Scientist: The target is a bacterial DUF4911 domain-containing protein, possibly just one domain of it: MSESVLRIYFPKEEIVFLQTLIESLEGKAMILYTYVEENVGIMDLSFDSKFSKDINSFLKEVSEYFPLIYEPVNFGNA

The starting binder is a nanobody, numbered sequentially rather than by an antibody scheme: QVQLQESGGGLVQPGGSLRLSCAASGFTYGDSYKNWVRQAPGEGREWVSSIRQDGTRDYYADSVKGRFTIARDNVKNTLYLLMDSLKSDDTAVYYCARQGIDDETDYFSDQSWGQGTQVTVSS

Backbone model:
């Protein structure tokens, strides 16, 4: 088992909406932190890699409502 | 083989204009939004602008609102970023980015990013 972390970039006006939607993943993902930089919302989302398909499907559904971009975060250097 | 190819960057004076292009192949239908991001040296990636595939909605970061315009041409499968009133802070490599590719063997590997196109704004 291993942990995955995604860094998600999205419009700041959607921050509360995204946080609320992620709560529906209770038990599969956890928000490490969220902040806003120059109108950009940035969120680090942590989950067990065994849920990667579920998280991918969730993020694809969320992207129907507003743009989001995500990339893996490397824990080895943190 | 490259799925996304950015072009149109270059050296420009402050106040100048550029038009960036992103040609996409293969896997671009089905994305709900098409995106521009940028990365200055030593910094993380910064989302710049997005447009819905059907053109009904667009988004801009505050730092570029009013100066940049995102546009799409679905017939050519091409995404554009029209940049006006460029400032030194706009200097970066600009990438077009797709929302995730459904790769059954490697979820969340990098979204499809091109190699980027360099924009340099200096006097």
């Amino acid at each position: 088992m291993s942990e995955s972390v995604l860094r998600i970039y999205f419009p700041k006006e959607e921050i509360v909406f995204l946080q609320t939607l992620i709560e529906s993943l209770e038990g599969k993902a956890m928000i490490l932190y969220t902040y806003v930089e120059e109108n950009v919302g940035i969120m680090d989302l942590s989950f067990d890699s065994k849920f990667s398909k579920d998280i991918n499907s969730f993020l694809k559904e969320v992207s129907e409502y507003f743009p989001l971009i995500y990339e893996p975060v490397n824990f080895g250097n943190a | 083989q490259v799925q996304l190819q950015e072009s149109g960057g270059g050296l420009v004076q402050p106040g100048g204009s550029l038009r960036l292009s992103c040609a996409a192949s293969g896997f671009t239908y089905g994305d709900s939004y098409k995106n521009w991001v940028r990365q200055a040296p030593g910094e993380g990636r910064e989302w710049v602008s997005s447009i819905r595939q059907d053109g009904t909605r667009d988004y801009y970061a505050d730092s570029v609102k009013g100066r940049f315009t995102i546009a799409r041409d679905n017939v050519k499968n091409t995404l554009y970023l029209l940049m006006d009133s460029l400032k030194s802070d706009d200097t970066a490599v600009y990438y077009c980015a797709r929302q995730g590719i459904d790769d059954e063997t490697d979820y969340f590997s990098d979204q499809s990013w091109g190699q980027g196109t360099q924009v340099t704004v200096s006097s």

What is the site like?

Colleague: It spans a helical stretch of the target from S52 to Y65, a loop carrying F66, P67 and L68, and strands bearing Y9, F47, I69 and Y70. All structures and binding outcomes here are computed, not measured.

Scientist: The first trial makes D102S/Y107E in the binder's CDR3. What happens?

Colleague: The predicted effect is neutral, so the start remains the baseline. The edits move a negative charge and remove an aromatic ring, but neither design has a reliable placement on the target, leaving no contacts to compare.

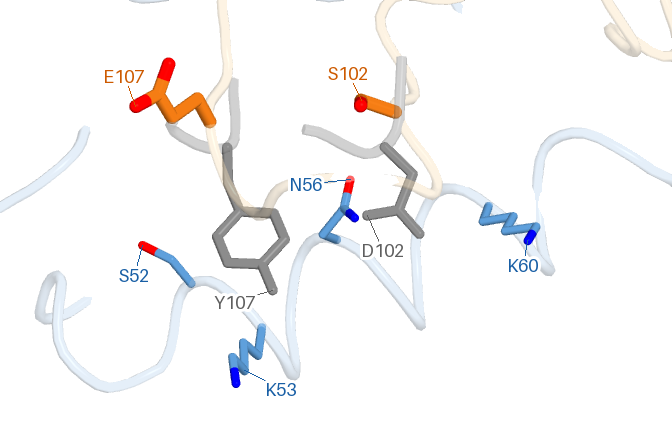
Y107E/D102S near target S52, K53, N56 and K60, with old side chains gray, new ones orange and target residues blue. Throughout, dashed lines are the polar contacts of just the one model drawn; the description keeps to bonds found in a majority of the models.

Scientist: What about Y29S/Y33W/Q111H, across CDR1 and CDR3?

Colleague: That design is far more likely to bind, by the model, and becomes the baseline. A defined pose appears, with binder W33 lying against target S63, F66 and P67 and hydrogen bonding to the S63 backbone. Binder S29 and H111 make no consistent contact. Tryptophan's broad ring and NH donor plausibly suit this helix end, though the edits aren't tested separately.

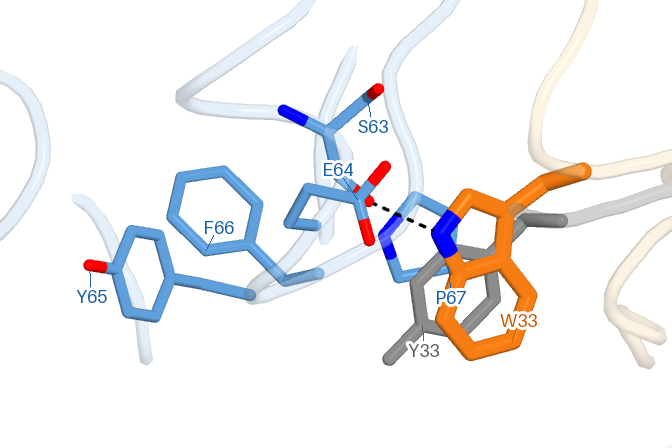
Y33W beside target residues S63 through P67.

Scientist: And W33M/I101V, in the same loops?

Colleague: The predicted effect is strongly negative, and the pose becomes uncertain. Methionine lacks the ring and donor that W33 presents to the target. In CDR3, valine shortens a side chain that rested on target K60 and Y70. Either loss could matter.

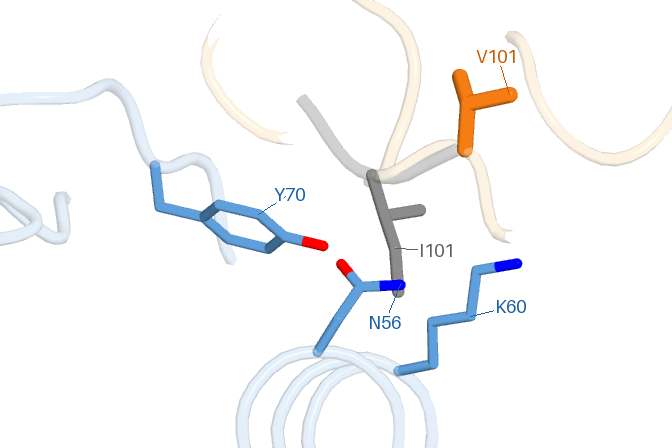
I101V with target N56, K60 and Y70.

Scientist: How does Q99L/F108Q/S112T, all in CDR3, fare?

Colleague: It is computed to be unfavorable. Binder Q99 had hydrogen bonded to target S63 and Y70, whereas leucine just leans on I69. Binder F108 had nestled among target L6, F47, I55 and Y70, while polar glutamine only grazes Y70 and P72. T112 loses serine's bond to the target's Y70 backbone. The pose shifts, and new polar contacts with target E14 and E64 apparently don't compensate.

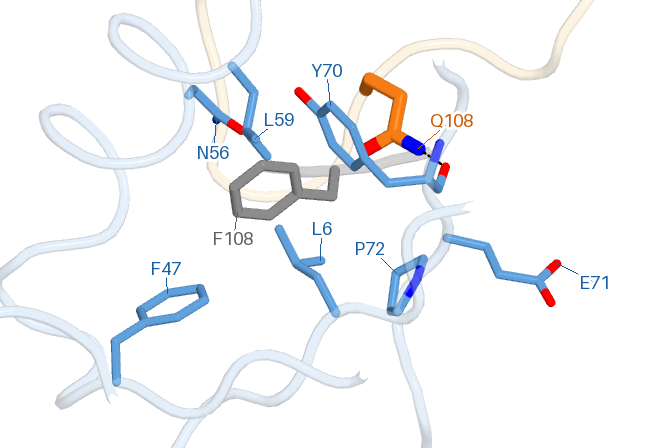
F108Q among target L6, F47, Y70 and P72.

Scientist: What does Q99W/G100Y/D103E do in that loop?

Colleague: It makes binding much less likely, by the model, with no dependable pose. Binder Q99's side-chain hydrogen bonding is altered, and G100, which skimmed target Y70, gains a ring. Adjacent aromatics may crowd the strand. Binder D103 had no lasting contact to lose.

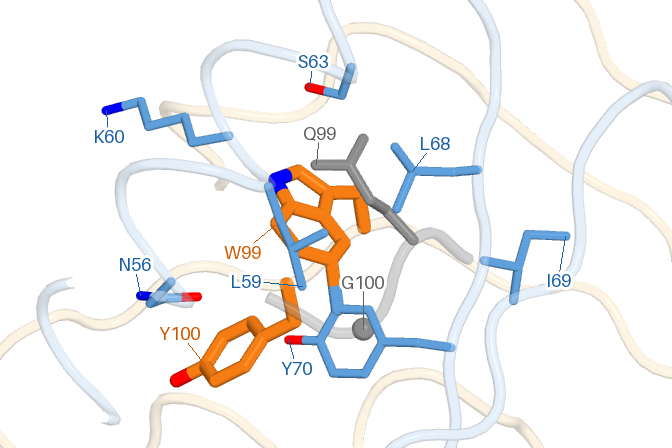
Q99W/G100Y near target S63, L68, I69 and Y70.

Scientist: Suppose each CDR changes, with W33F/Y59S/S112N?

Colleague: That is computed to be highly unfavorable, and the binder can't be placed reliably. Phenylalanine stays aromatic but cannot donate W33's hydrogen bond to target S63. Binder Y59 had only brushed target E13 and N39, while S112 bonded to the Y70 backbone, a spacing asparagine may not match. Their contributions can't be separated.

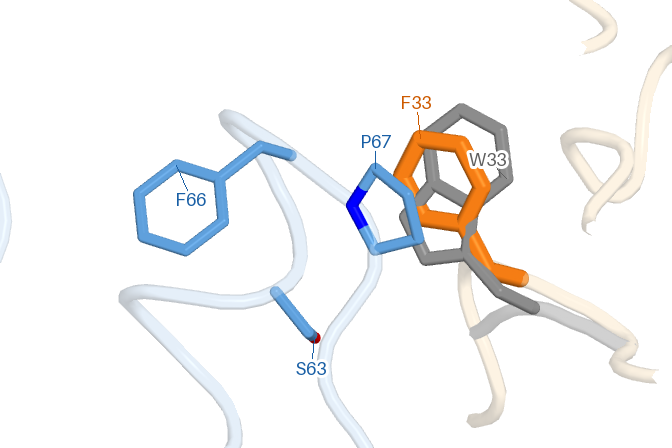
W33F against target S63, F66 and P67.

Scientist: What about S50R/G100K/D106I?

Colleague: The predicted effect is large and negative, with no clear pose. The binder's small S50, in CDR2, sat against target P67, and G100 lay beside Y70, so long, charged replacements may not fit. Binder D106 had no regular partner on the target.

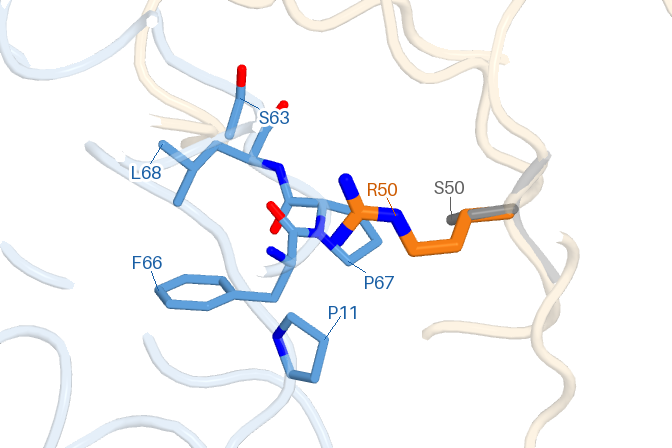
S50R, with the variant laid onto the earlier pose, near target P11, F66, P67 and L68.

Scientist: And G100L/D110E in CDR3?

Colleague: This design is far less likely to bind, by the model. Leucine makes fuller contact with target Y70, but E110 gives up aspartate's contact with P72. Despite gains at target E64 and P67, binder framework residues R45 and W47 come off target Y9, and R45 loses its backbone bond to E37. Better local packing seems to cost contacts elsewhere.

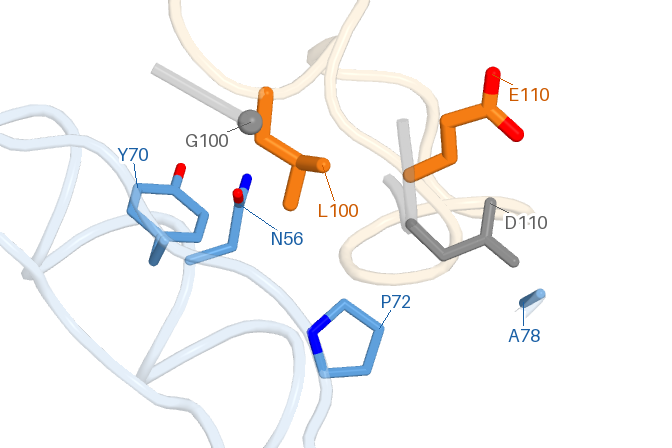
G100L/D110E with target N56, Y70, P72 and A78.

Scientist: How about S32M/S50Y, in CDR1 and CDR2?

Colleague: The pair is computed to be very unfavorable and leaves the pose unresolved. Methionine's side chain can't reproduce binder S32's hydrogen bond to target S63, and tyrosine may be too bulky where S50 met target P67.

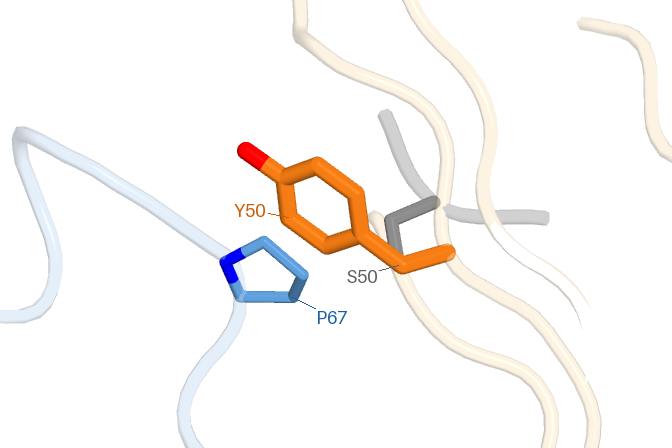
S50Y beside target P67.

Scientist: What comes of I101R/D106T in CDR3?

Colleague: The predicted effect is positive, and both edits enter the baseline. R101 keeps isoleucine's contact with target K60 and trades the one with Y70 for a hydrogen bond to N56. Arginine's long stem and polar tip may suit this helix face. T106 makes no consistent contact, though removing a negative charge could also contribute. Meanwhile, binder R52 switches its bond from the target's E64 backbone to that of S63, and binder Q99 loses its S63 bond but meets L68.

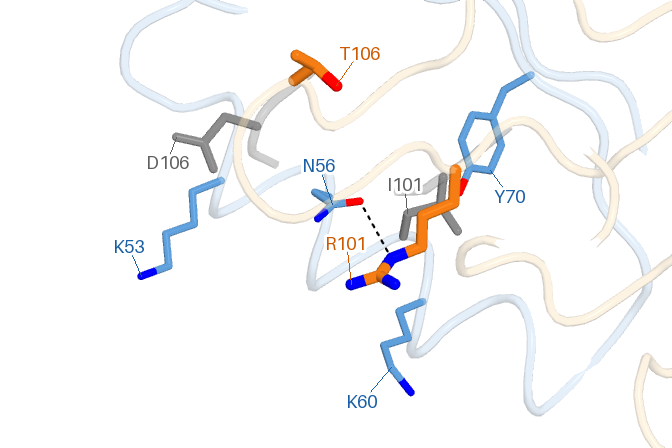
I101R/D106T near target K53, N56, K60 and Y70.

Scientist: From there, what does Q99E/D110F do?

Colleague: Binding becomes much less likely, by the model, and no trustworthy pose remains. Glutamate has glutamine's shape but lacks its side-chain donor, and may bury a charge against target L68 and Y70. Binder D110 only grazed target P72, so its contacts say little about the phenylalanine.

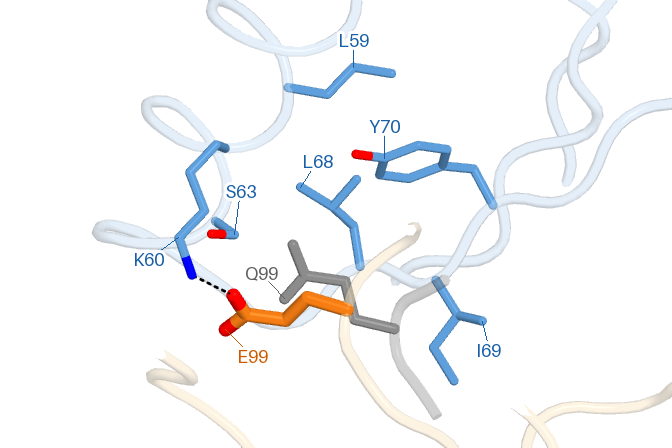
Q99E with target S63, L68, I69 and Y70.

Scientist: And N35S/S50K, in CDR1 and CDR2?

Colleague: The predicted effect is sharply negative, without a settled pose. Serine may fall short of target I69, which binder N35 touched. Lysine is another large replacement for S50 beside target P67. Crowding would fit arginine, tyrosine and lysine alike, although each comes with other edits.

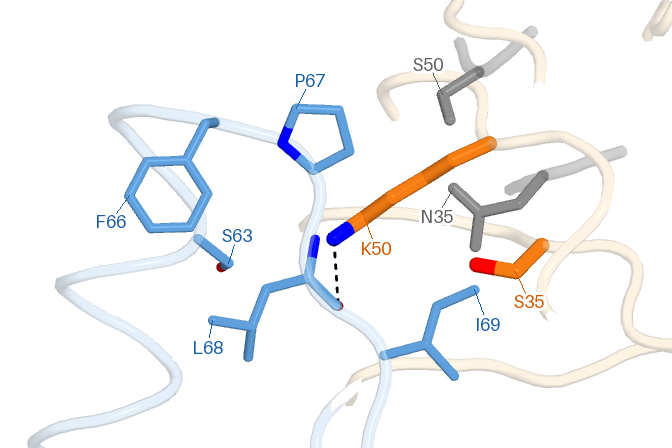
S50K/N35S near target F66, P67, L68 and I69.

Scientist: What about S32T/A97Y/Q99F, in CDR1 and CDR3?

Colleague: It is computed to be strongly unfavorable. T32 bonds to target E64 instead of S63, and Y97 still touches I69. F99 spreads over target L59, K60, S63, L68 and Y70, but the hydrogen bonds to Y70 vanish, including the one between backbones. The pose shifts, adding a salt bridge from binder D62 to target K12, while binder W33 stops packing against S63 and R45 leaves Y9. The added hydrophobic contact apparently can't replace the original alignment.

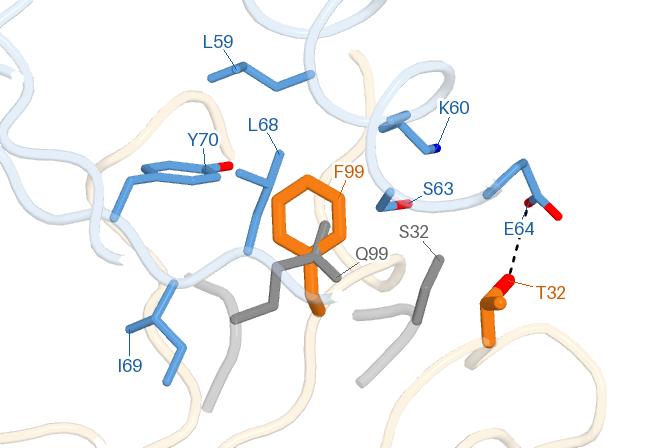
Q99F/S32T among target L59, K60, S63, E64, L68 and Y70.

Scientist: How does R101Q/E104Q in CDR3 turn out?

Colleague: The design is far less likely to bind, by the model, and its placement is uncertain. Glutamine is shorter than arginine and uncharged, so it may not span target K60 and N56. Binder E104 had no persistent contact, but an indirect role remains possible.

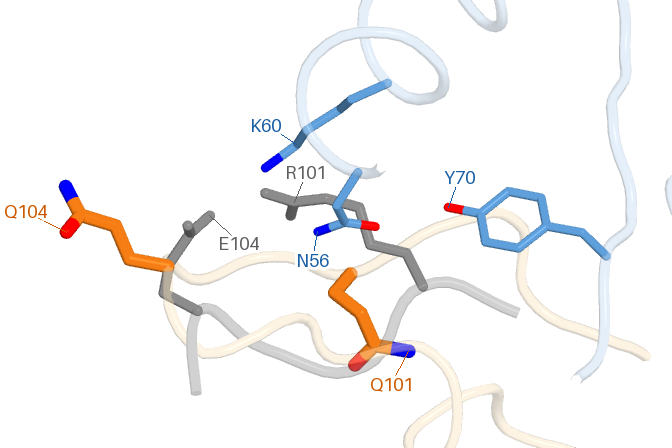
R101Q/E104Q with target N56, K60 and Y70.

Scientist: And Y107R/D110F, further along the loop?

Colleague: The predicted effect is heavily negative, with no reliable pose. Binder Y107 lay across target S52, K53 and N56. Arginine removes that ring and might be repelled by K53. D110F again puts a hydrophobic ring where there was little target contact.

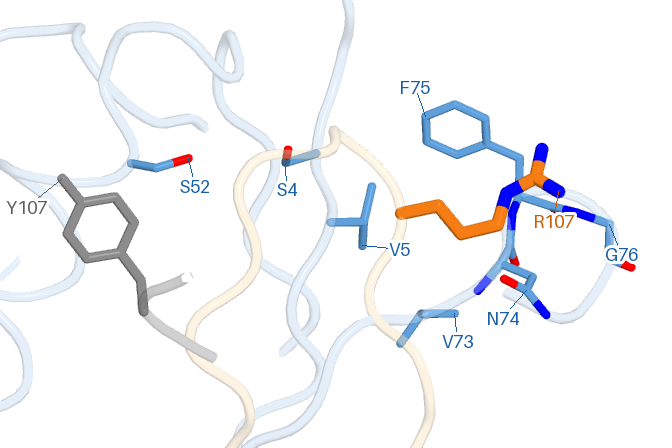
Y107R, with the variant laid onto the earlier pose, near target S4, V5, S52 and V73 through G76.

Scientist: What happens with Q99E/Y107R/F108V?

Colleague: That combination is computed to be very unfavorable. E99 bonds to target S63 rather than Y70, and neither R107 nor V108 holds on to the target. Valine is hydrophobic but probably too short for the pocket around target L6, F47 and I55. Binder W47 also leaves target P11, and R57 loses its bond to the E64 backbone.

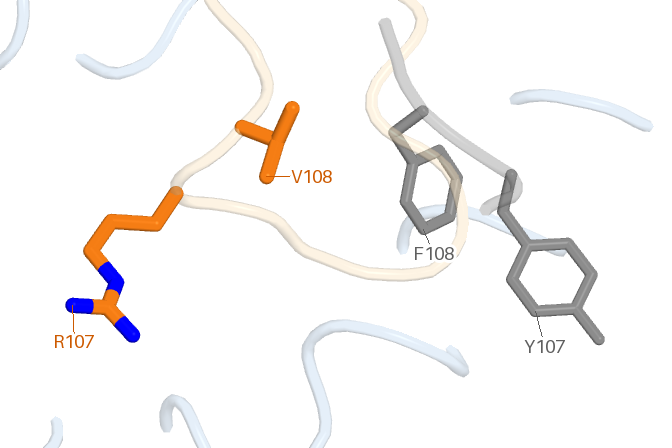
F108V/Y107R, with the old binder laid onto the new pose and no target residues drawn.

Scientist: And Q99E/F108V, leaving Y107 in place?

Colleague: Binding is again far less likely than for the baseline, by the model, and no clear pose emerges. These edits are therefore damaging even without Y107R, plausibly by disturbing both the bonds to target Y70 and the neighboring pocket.

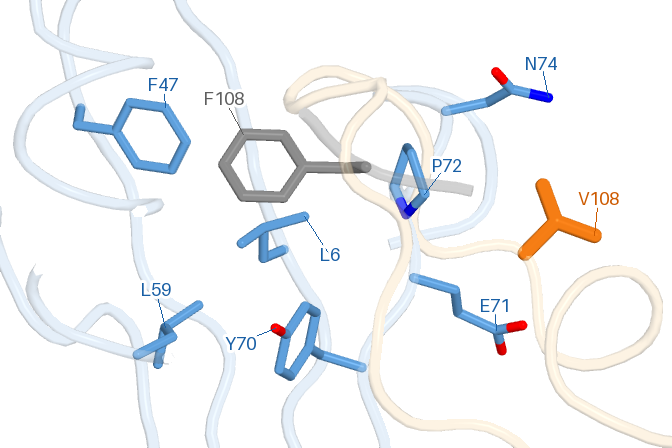
F108V, with the variant laid onto the earlier pose, near target L6, F47, Y70 and P72.

Scientist: Which design is best overall?

Colleague: The one carrying Y29S/Y33W/I101R/D106T/Q111H: QVQLQESGGGLVQPGGSLRLSCAASGFTSGDSWKNWVRQAPGEGREWVSSIRQDGTRDYYADSVKGRFTIARDNVKNTLYLLMDSLKSDDTAVYYCARQGRDDETTYFSDHSWGQGTQVTVSS

It is far more likely to bind than the start, by the model, with moderate confidence in the predicted interface.

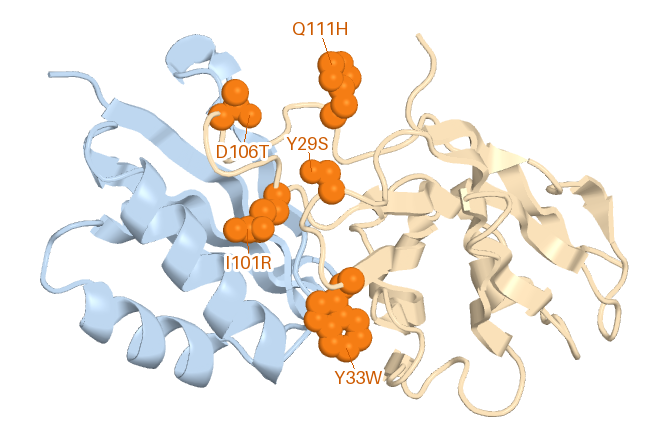
The final complex, with the target pale blue, the binder pale orange and side chains that differ from the start as orange spheres.

Scientist: So what does this target want from a binder?

Colleague: The predictions favor aromatic anchors supported by well-placed hydrogen bonds. Binder W33 covers target S63, F66 and P67 while bonding to the backbone there. Binder F108 fills the pocket lined by target L6, F47, I55 and Y70. Along the target helix, the binder's Y107 supplies a ring and R101 a long donor reaching N56. At target Y70, the binder's neutral, polar Q99 and S112 provide hydrogen bonds.

The binder's framework also carries much of the modelled interface. W47 spreads over target Y9 to P11 and P67 to I69, R45 engages target Y9 and forms a salt bridge with E37, and W113 meets target Y9, I69 and E71.

Every trial combines edits, so rules for single positions are inferences. Still, the predictions favor keeping binder S32, S50 and G100 small, and they disfavor shrinking W33 or F108, making Q99 acidic or hydrophobic, and adding local packing at the expense of the framework's contacts.